# Designing a minibinder against the flagellar hook protein FlgE

The target is the flagellar hook protein FlgE from Treponema denticola.

Target sequence: MAKATTSVNYACNLDKRLPELPEGANRAQILESTWSTEFKVYDSFGEAHELQIDFARVPGEVNAWRATVNVDPTNADATATRVGIGTTDGVQNSFIVRFDNNGHLASVTDTAGNVTSPAGQVLVQISYNVVGANPDEAGAPTRHTFDVNLGEIGTSKNTITQFSDKSTTAAYEQDGYT

Starting binder sequence: SRRARLRAFMRQLLGQFGVFSDEQLAAERAANPEPPVSNEEALRLIGPRPGESAQERRARLVDAALRFLTEPD

Co-folded model of the target and the binder:
């Protein structure tokens, strides 16, 4: 029996040593200054979809990273994938994660300016069009919405972090299945 | 034109990989208020491939966008 993903727990490290991208960055600079990760989520029809997140440092802002989210197919900004705090209405497909000076998660801001609470678990809400083999209704895409838990403010356990260490996924869990 | 829409798409693609500042992204969105390509066309151009890691896809897409944007018209 298929179950759509409703919740993802995600922990990773973003390498504090990555440089800001200069204006007019070339290929090598882009590939060296960003980090990308992927994992699967499942819709209510049992289809797997790739969730890709691309991280880059926010120019001019210490301890901030832009995360750009794309679920299959890859979203042009205005079409499919949305990421928000508490809602996916009126937002785009990116958010900014901020760390304190010790590399611990401090806040997340969506493109509408919504900001996470100063304490507790940090949840971002992702929605996308389920462009599968065949939608159930003629001509109308189905949307799938789920939460990603980036961890608890002010800790480093089971959370996104910014240490001077290689960017890597530390843990990934989700509740959907085929 | 189709070529102008593809150029806008390729610039937006580089923006997704953090190449542009918030000010540049806002200017790009203002200059291109409509999606430059459909979701179906985007999937054909830059959709994921079997067995491809996120890092491999990022490299492929950066290469494609830079080649397109630097080609003489």
């Amino acid at each position: 029996m298929a179950k759509a993903t409703t919740s993802v727990n995600y922990a990773c490290n973003l390498d504090k040593r990555l440089p800001e991208l200069p204006e007019g960055a070339n290929r090598a600079q882009i590939l060296e200054s960003t980090w990308s990760t992927e994992f699967k989520v499942y819709d209510s029809f049992g289809e797997a979809h790739e969730l890709q997140i691309d991280f880059a440092r926010v120019p001019g802002e210490v301890n901030a990273w832009r995360a750009t989210v794309n679920v299959d197919p890859t979203n042009a900004d205005a079409t499919a994938t949305r990421v928000g705090i508490g809602t996916t209405d009126g937002v785009q497909n990116s958010f900014i994660v901020r760390f304190d000076n010790n590399g611990h998660l401090a806040s997340v801001t969506d493109t509408a300016g919504n900001v996470t609470s100063p304490a507790g678990q940090v949840l971002v809400q992702i929605s996308y069009n389920v462009v599968g083999a065949n939608p159930d209704e003629a001509g109308a895409p189905t949307r799938h919405t789920f939460d990603v838990n980036l961890g608890e403010i002010g800790t480093s356990k089971n959370t996104i972090t910014q240490f001077s260490d290689k960017s890597t996924t530390a843990a990934y869990e989700q509740d959907g299945y085929t | 034109s189709r070529r102008a829409r593809l150029r806008a798409f390729m610039r937006q693609l580089l923006g997704q990989f953090g190449v542009f500042s918030d000010e540049q992204l806002a200017a790009e969105r203002a200059a291109n208020p409509e999606p430059p390509v459909s979701n179906e066309e985007a999937l054909r151009l830059i959709g994921p491939r079997p067995g491809e890691s996120a890092q491999e896809r990022r490299a492929r897409l950066v290469d494609a966008a830079l080649r397109f944007l630097t080609e003489p018209d």

Every complex described here is a computer model, and every binding outcome is a prediction drawn from such models, not a measurement.

## Helix 4 and its surroundings

What does E52K/Q55E do at the start of the binder's helix 4? The mutant is computed to be strongly unfavorable. In the parent, here the starting design, binder E52 only grazes target E38, while binder Q55 hydrogen-bonds to the backbone of target S36. The mutant cannot be placed reliably on the target. Glutamate cannot donate a hydrogen bond as glutamine can, which may matter, but the two changes are not tested separately.

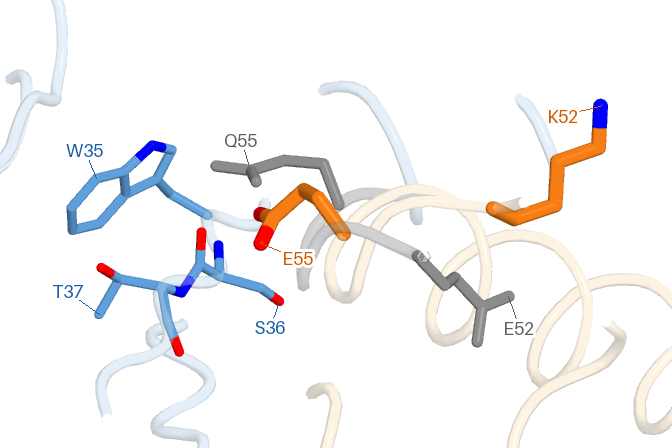
E52K/Q55E laid onto the parent's pose near target W35, S36 and T37, with old side chains gray, new ones orange and target residues blue. The close-ups each come from a single predicted structure, whose polar contacts are dashed; a bond that most other predictions lack is treated as absent in the text.

Can methionine replace arginine in helix 4, as in R58M? This is a predicted loss. Binder R58 lies against target L31, T34 and S36, hydrogen-bonding to T34, S36 and the backbone of L31. Methionine is long and flexible but lacks the charged, hydrogen-donating tip, which may be why the model finds no dependable binding mode.

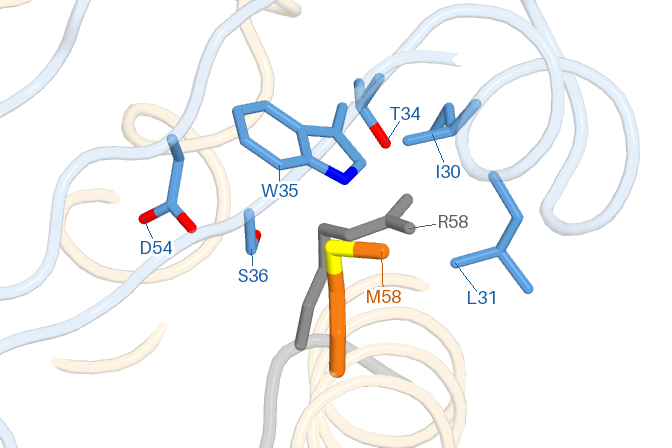
R58M beside target L31, T34, S36 and D54.

How does Q24N fare in binder helix 2? It is predicted to be tolerated, with essentially no effect. Neither amide keeps a lasting contact with the target, so shortening this side chain seems to cost nothing. The parent stays the same.

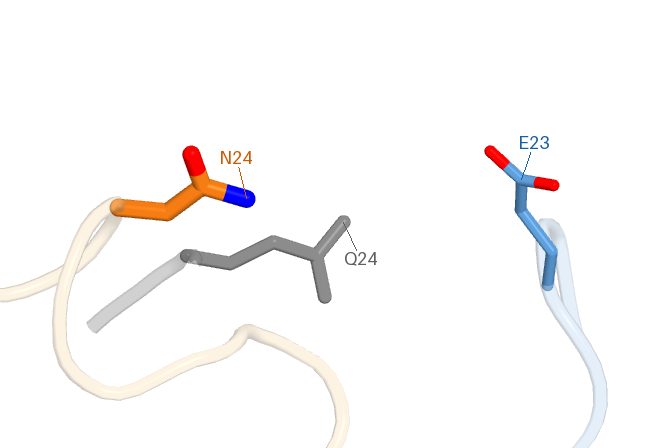
Q24N near target E23.

What happens with R58P? Proline is computed to be unfavorable, and the mutant's position on FlgE becomes uncertain. It cannot make the arginine side chain's hydrogen bonds around target T34 and S36. Lacking a backbone NH, it may also distort helix 4.

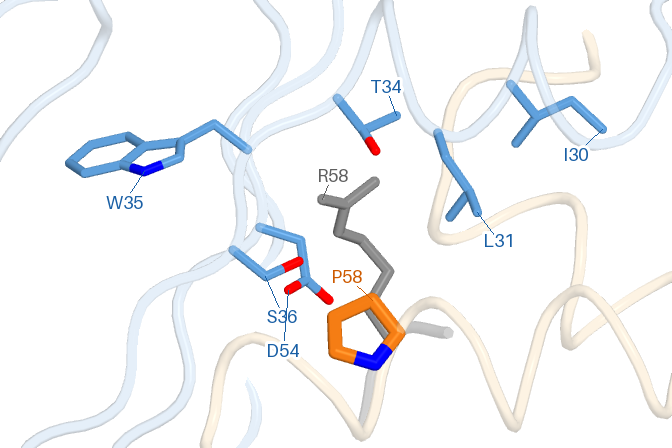
R58P beside target L31, T34 and S36.

What follows from enlarging the helix 4 alanines with A54V/A59L? The pair is predicted to be damaging. Binder A54 rests against target S36, T37 and E38, with a backbone hydrogen bond to E38, and binder A59 touches target L31. No trustworthy complex emerges for the mutant. Either branched side chain could crowd a close contact, and this pair cannot show which is responsible.

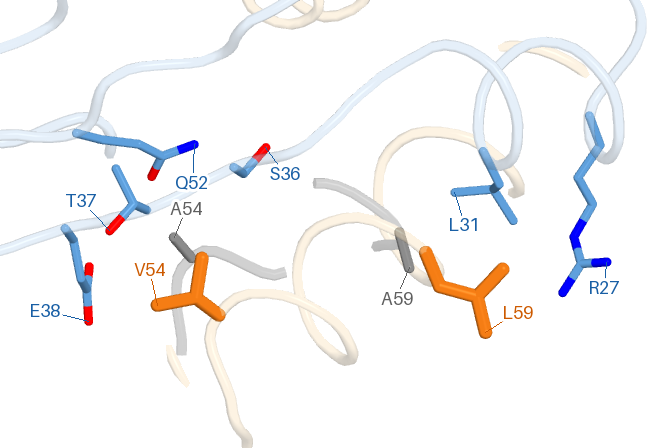
A54V/A59L with target L31, S36, T37 and E38.

Does R58L suit the binder? It gives a predicted loss, with no well-defined binding mode. Leucine might complement target L31, but it offers no hydrogen bond to T34 or S36. Taken with methionine and proline, this suggests that nonpolar contact alone is insufficient at binder position 58.

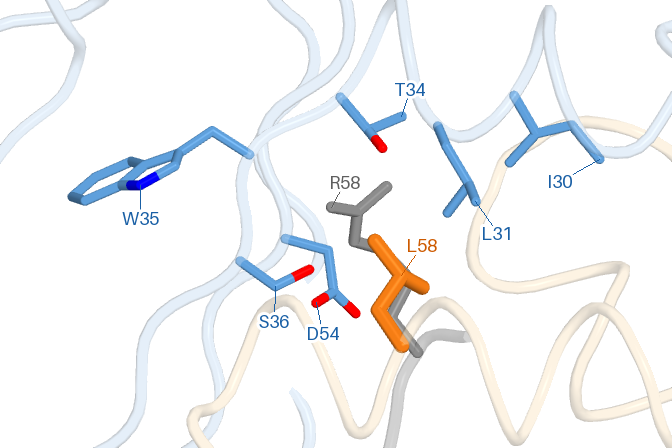
R58L beside target I30, L31, T34 and S36.

## Helix 1, the adjoining loop and position 58

What is the effect of G18E, in the binder loop after helix 1? A large loss is predicted. Binder G18 just brushes target L21 and A56, and with glutamate the model cannot settle on a complex. A long, negatively charged side chain may fit poorly here, particularly with the acidic target D54 nearby.

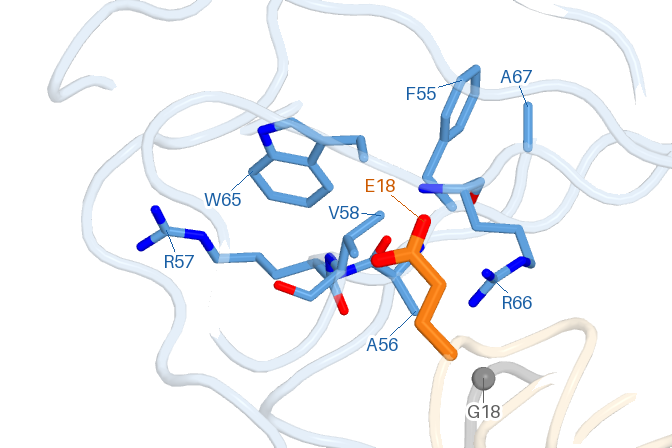
G18E laid onto the parent's pose near target F55, A56 and R66.

How does the binder respond to L13I/R58K, in helices 1 and 4? The predicted gain is large, and this mutant becomes the parent. Binder position 13 has no persistent target contact with either side chain. Binder K58 still lies against target L31 and S36 and hydrogen-bonds to T34 and the L31 backbone. It adds a bond to the T34 backbone, although the hydrogen bond to S36 is absent from this model, as is the contact between binder I46 and target T74.

Lysine preserves a positive, hydrogen-donating tip, and its smaller head may fit more easily. However, I13 could be adjusting the binder's own fold, so neither change can take the credit alone.

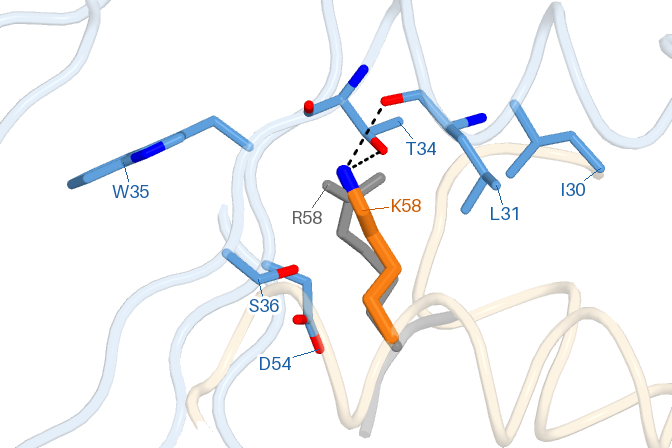
R58K beside target L31, T34, S36 and D54.

What does adding a negative charge to helix 1 with Q12E do? It is computed to be about neutral and is not carried forward. Binder residue 12 makes no sustained target contact in either model. A backbone hydrogen bond appears between binder G15 and target R66, without any clear benefit.

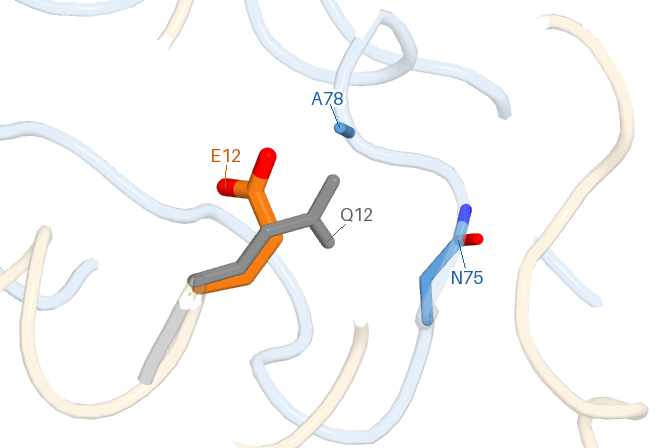
Q12E near target N75 and A78.

How does the loop take G18N? This change is computed to be favorable and joins the parent. Where binder G18 only skims target L21, A56 and R66, asparagine sits firmly against A56. Short and uncharged, it plausibly fills space that glutamate could not use, and it readily adopts some of the backbone shapes common for glycine.

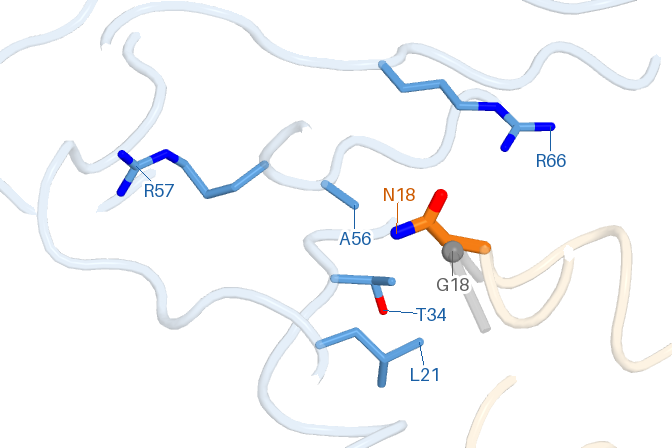
G18N with target L21, A56 and R66.

## The edges of the interface and the face of helix 4

What comes of Q12R/V37N, in helix 1 and the loop before helix 3? The combination is predicted to be severely damaging. In the current parent's model, binder Q12 touches target A78 and hydrogen-bonds to the A76 backbone, whereas R12 forms a salt bridge with target D77. Binder V37 grazes target A76, and N37 loses that contact.

Further away, binder R57 gains salt bridges to target E38 and E50. Meanwhile, binder A54 pulls away from target S36 and T37, and binder Q55 loses its bond to the S36 backbone. The new salt bridges apparently fail to compensate for a less snug helix 4, though the blame cannot be assigned to one change.

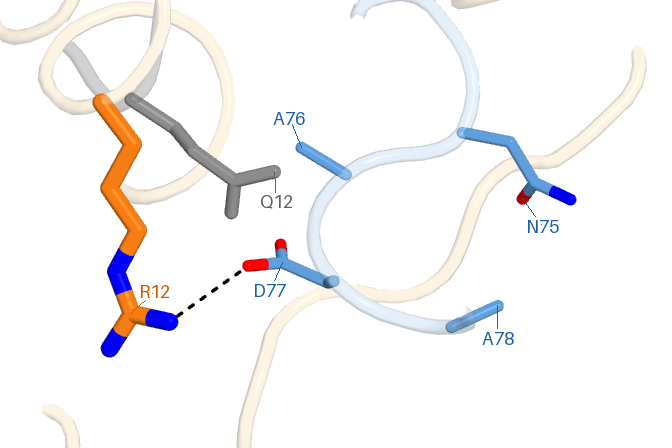
Q12R near target A76, D77 and A78.

What does an aromatic ring do in helix 4, as in A54Y? It brings a predicted gain, and the mutant is the new parent. Binder Y54 keeps alanine's contacts with target S36, T37 and E38 and adds a hydrogen bond to target Q52. A flat ring with a polar tip seems well suited to lying across these polar strands.

Elsewhere, binder Q12 now touches target T79, binder Q16 touches target P73, and binder N18 hydrogen-bonds to target D54. Binder R57 gives up its contacts with target Q52 and P73. The benefit may therefore include a resettling of the wider interface.

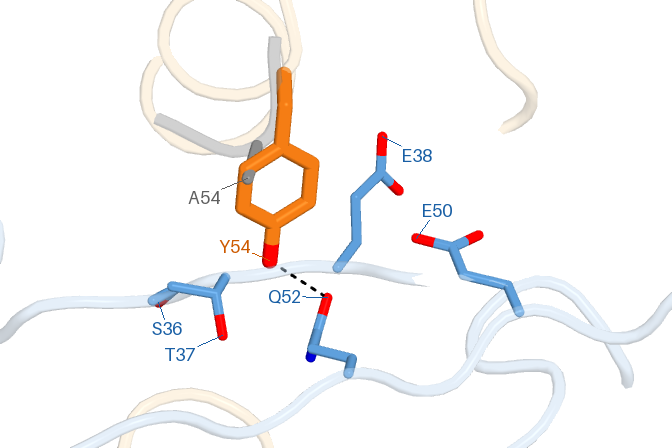
A54Y with target S36, T37, E38 and Q52.

What is the result of V62F/D63E, further along helix 4? The pair is computed to be highly unfavorable. Binder V62 nestles among target R27, I30 and L31, and binder D63 lies against R27 and forms a salt bridge with it. The mutant has no reliable placement. Phenylalanine may be too bulky, or the longer glutamate may misplace the charge, and the two effects cannot be separated.

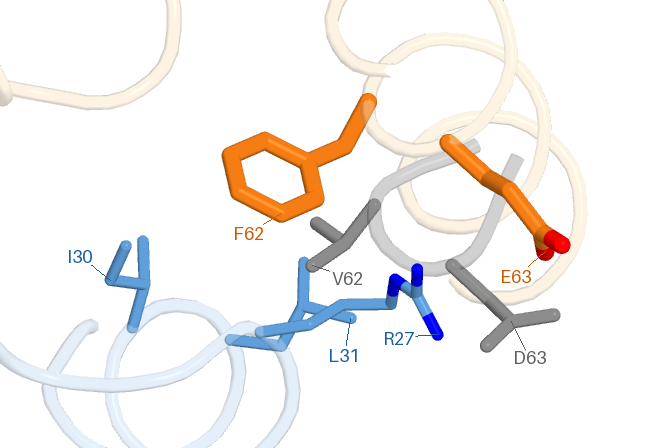
V62F/D63E with target R27, I30 and L31.

## The binder's loops and the start of helix 4

How does N18I compare with the parent? It is a large predicted loss. In the parent as now modeled, binder N18 touches target A56 and hydrogen-bonds to target D54, R66 and T68, including the backbones of D54 and R66. Isoleucine instead leans toward target L21 and I30, while binder V19 gains contacts with target A56, P59 and R66.

Binder Q12 also leaves target T79, and binder Q16 loses target N70 and its bond to the P73 backbone. The new nonpolar contacts appear to be a poor trade for the amide's hydrogen bonds.

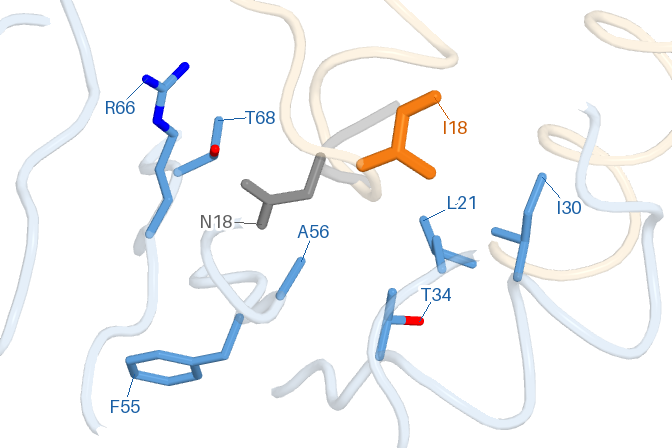
N18I with target L21, I30, A56, R66 and T68.

What about V37L, which lengthens a nonpolar loop side chain? It is predicted to be very damaging. Binder V37 makes only a glancing contact with target A76, and leucine makes no lasting one, so direct contacts do not explain the size of the loss. Binder Q12, Q16 and P35 lose their contacts with target T79, N70 and A76, respectively. Valine may help shape the binder so that these residues meet the target, which would also fit the result for the mutant containing V37N.

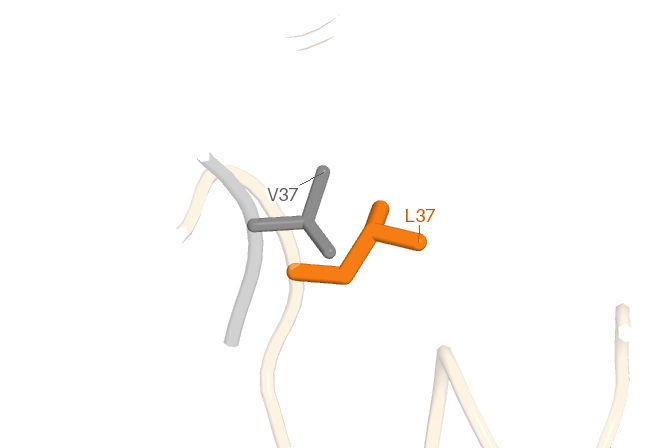
V37L, with no target residue close enough to be drawn.

Where does Y54F/K58V leave the binder? A large loss is predicted, and the binding mode becomes uncertain. Phenylalanine lacks the hydroxyl of binder Y54, the likely partner of target Q52. Valine cannot reproduce binder K58's bonds to target T34 and S36, or the salt bridge it makes to target D54 in this parent. The result agrees with the other nonpolar substitutions at position 58, but leaves the value of the tyrosine hydroxyl unresolved.

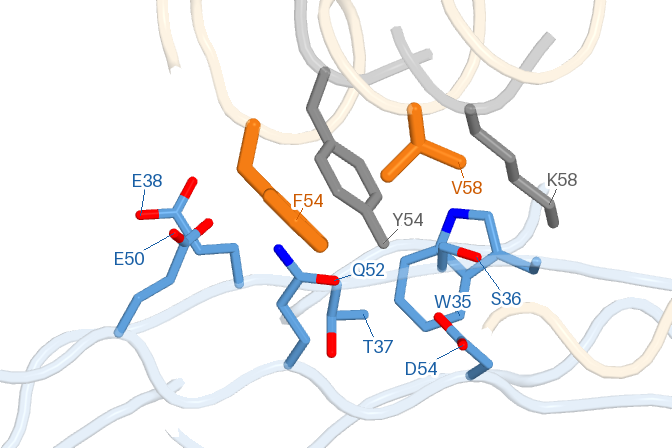
Y54F/K58V with target S36, E38, Q52 and D54.

What does restoring glycine with N18G do? The reversal is computed to be unfavorable. Glycine only brushes target L21, A56 and R66, giving up asparagine's hydrogen bonds. Binder Q12 and Q16 again lose their hold on target T79, N70 and the P73 backbone. New interactions of binder Q16 with target Q52, binder R29 with target Q92 and binder Y54 with target D54 apparently do not make up the difference. This supports a role for asparagine in seating the loop.

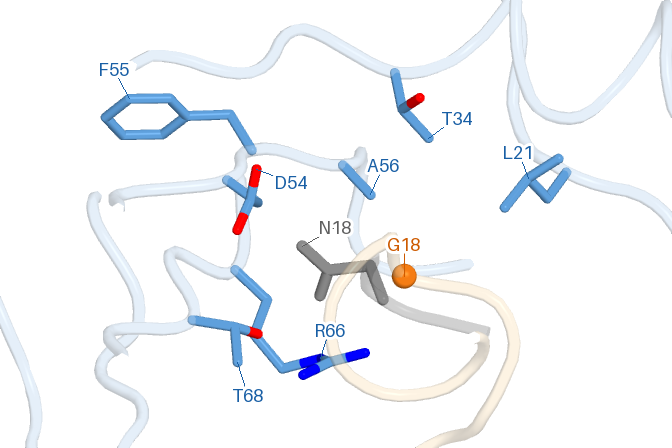
N18G with target D54, A56, R66 and T68.

## What FlgE wants from a binder

The best design overall carries L13I/G18N/A54Y/R58K. It has a confidently modeled interface and is a large predicted gain over the start.

Final binder sequence: SRRARLRAFMRQILGQFNVFSDEQLAAERAANPEPPVSNEEALRLIGPRPGESYQERKARLVDAALRFLTEPD

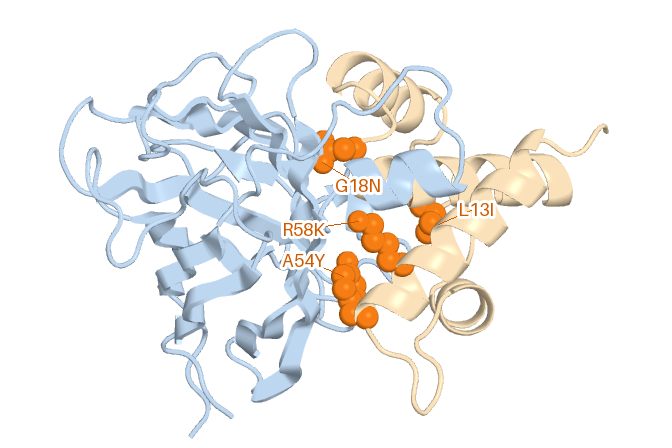
The whole final complex, with the target pale blue, the binder pale orange and the side chains that differ from the start as orange spheres.

The predictions favor an interface carried by binder helix 4 and the loop after helix 1. Position 58 suits a positive hydrogen-bond donor reaching target T34, S36 and D54, with lysine performing best in a pairing with I13. Position 54 suits tyrosine, lying across target S36 to E38 and reaching Q52. Position 18 suits asparagine, a short, neutral amide that bonds to target D54, R66 and T68.

Around these, the models favor keeping binder A59, V62 and D63 against the target helix bearing R27, I30 and L31, although they were only changed in paired mutants. Binder V37 is worth preserving despite its minimal contact, while position 24 tolerates a shorter amide and position 12 tolerates glutamate.

The predictions argue against nonpolar residues at binder position 58, and against glutamate, isoleucine or a return to glycine at position 18. They also discourage trading a close fit for extra salt bridges or nonpolar contacts, since such additions can accompany a large predicted loss.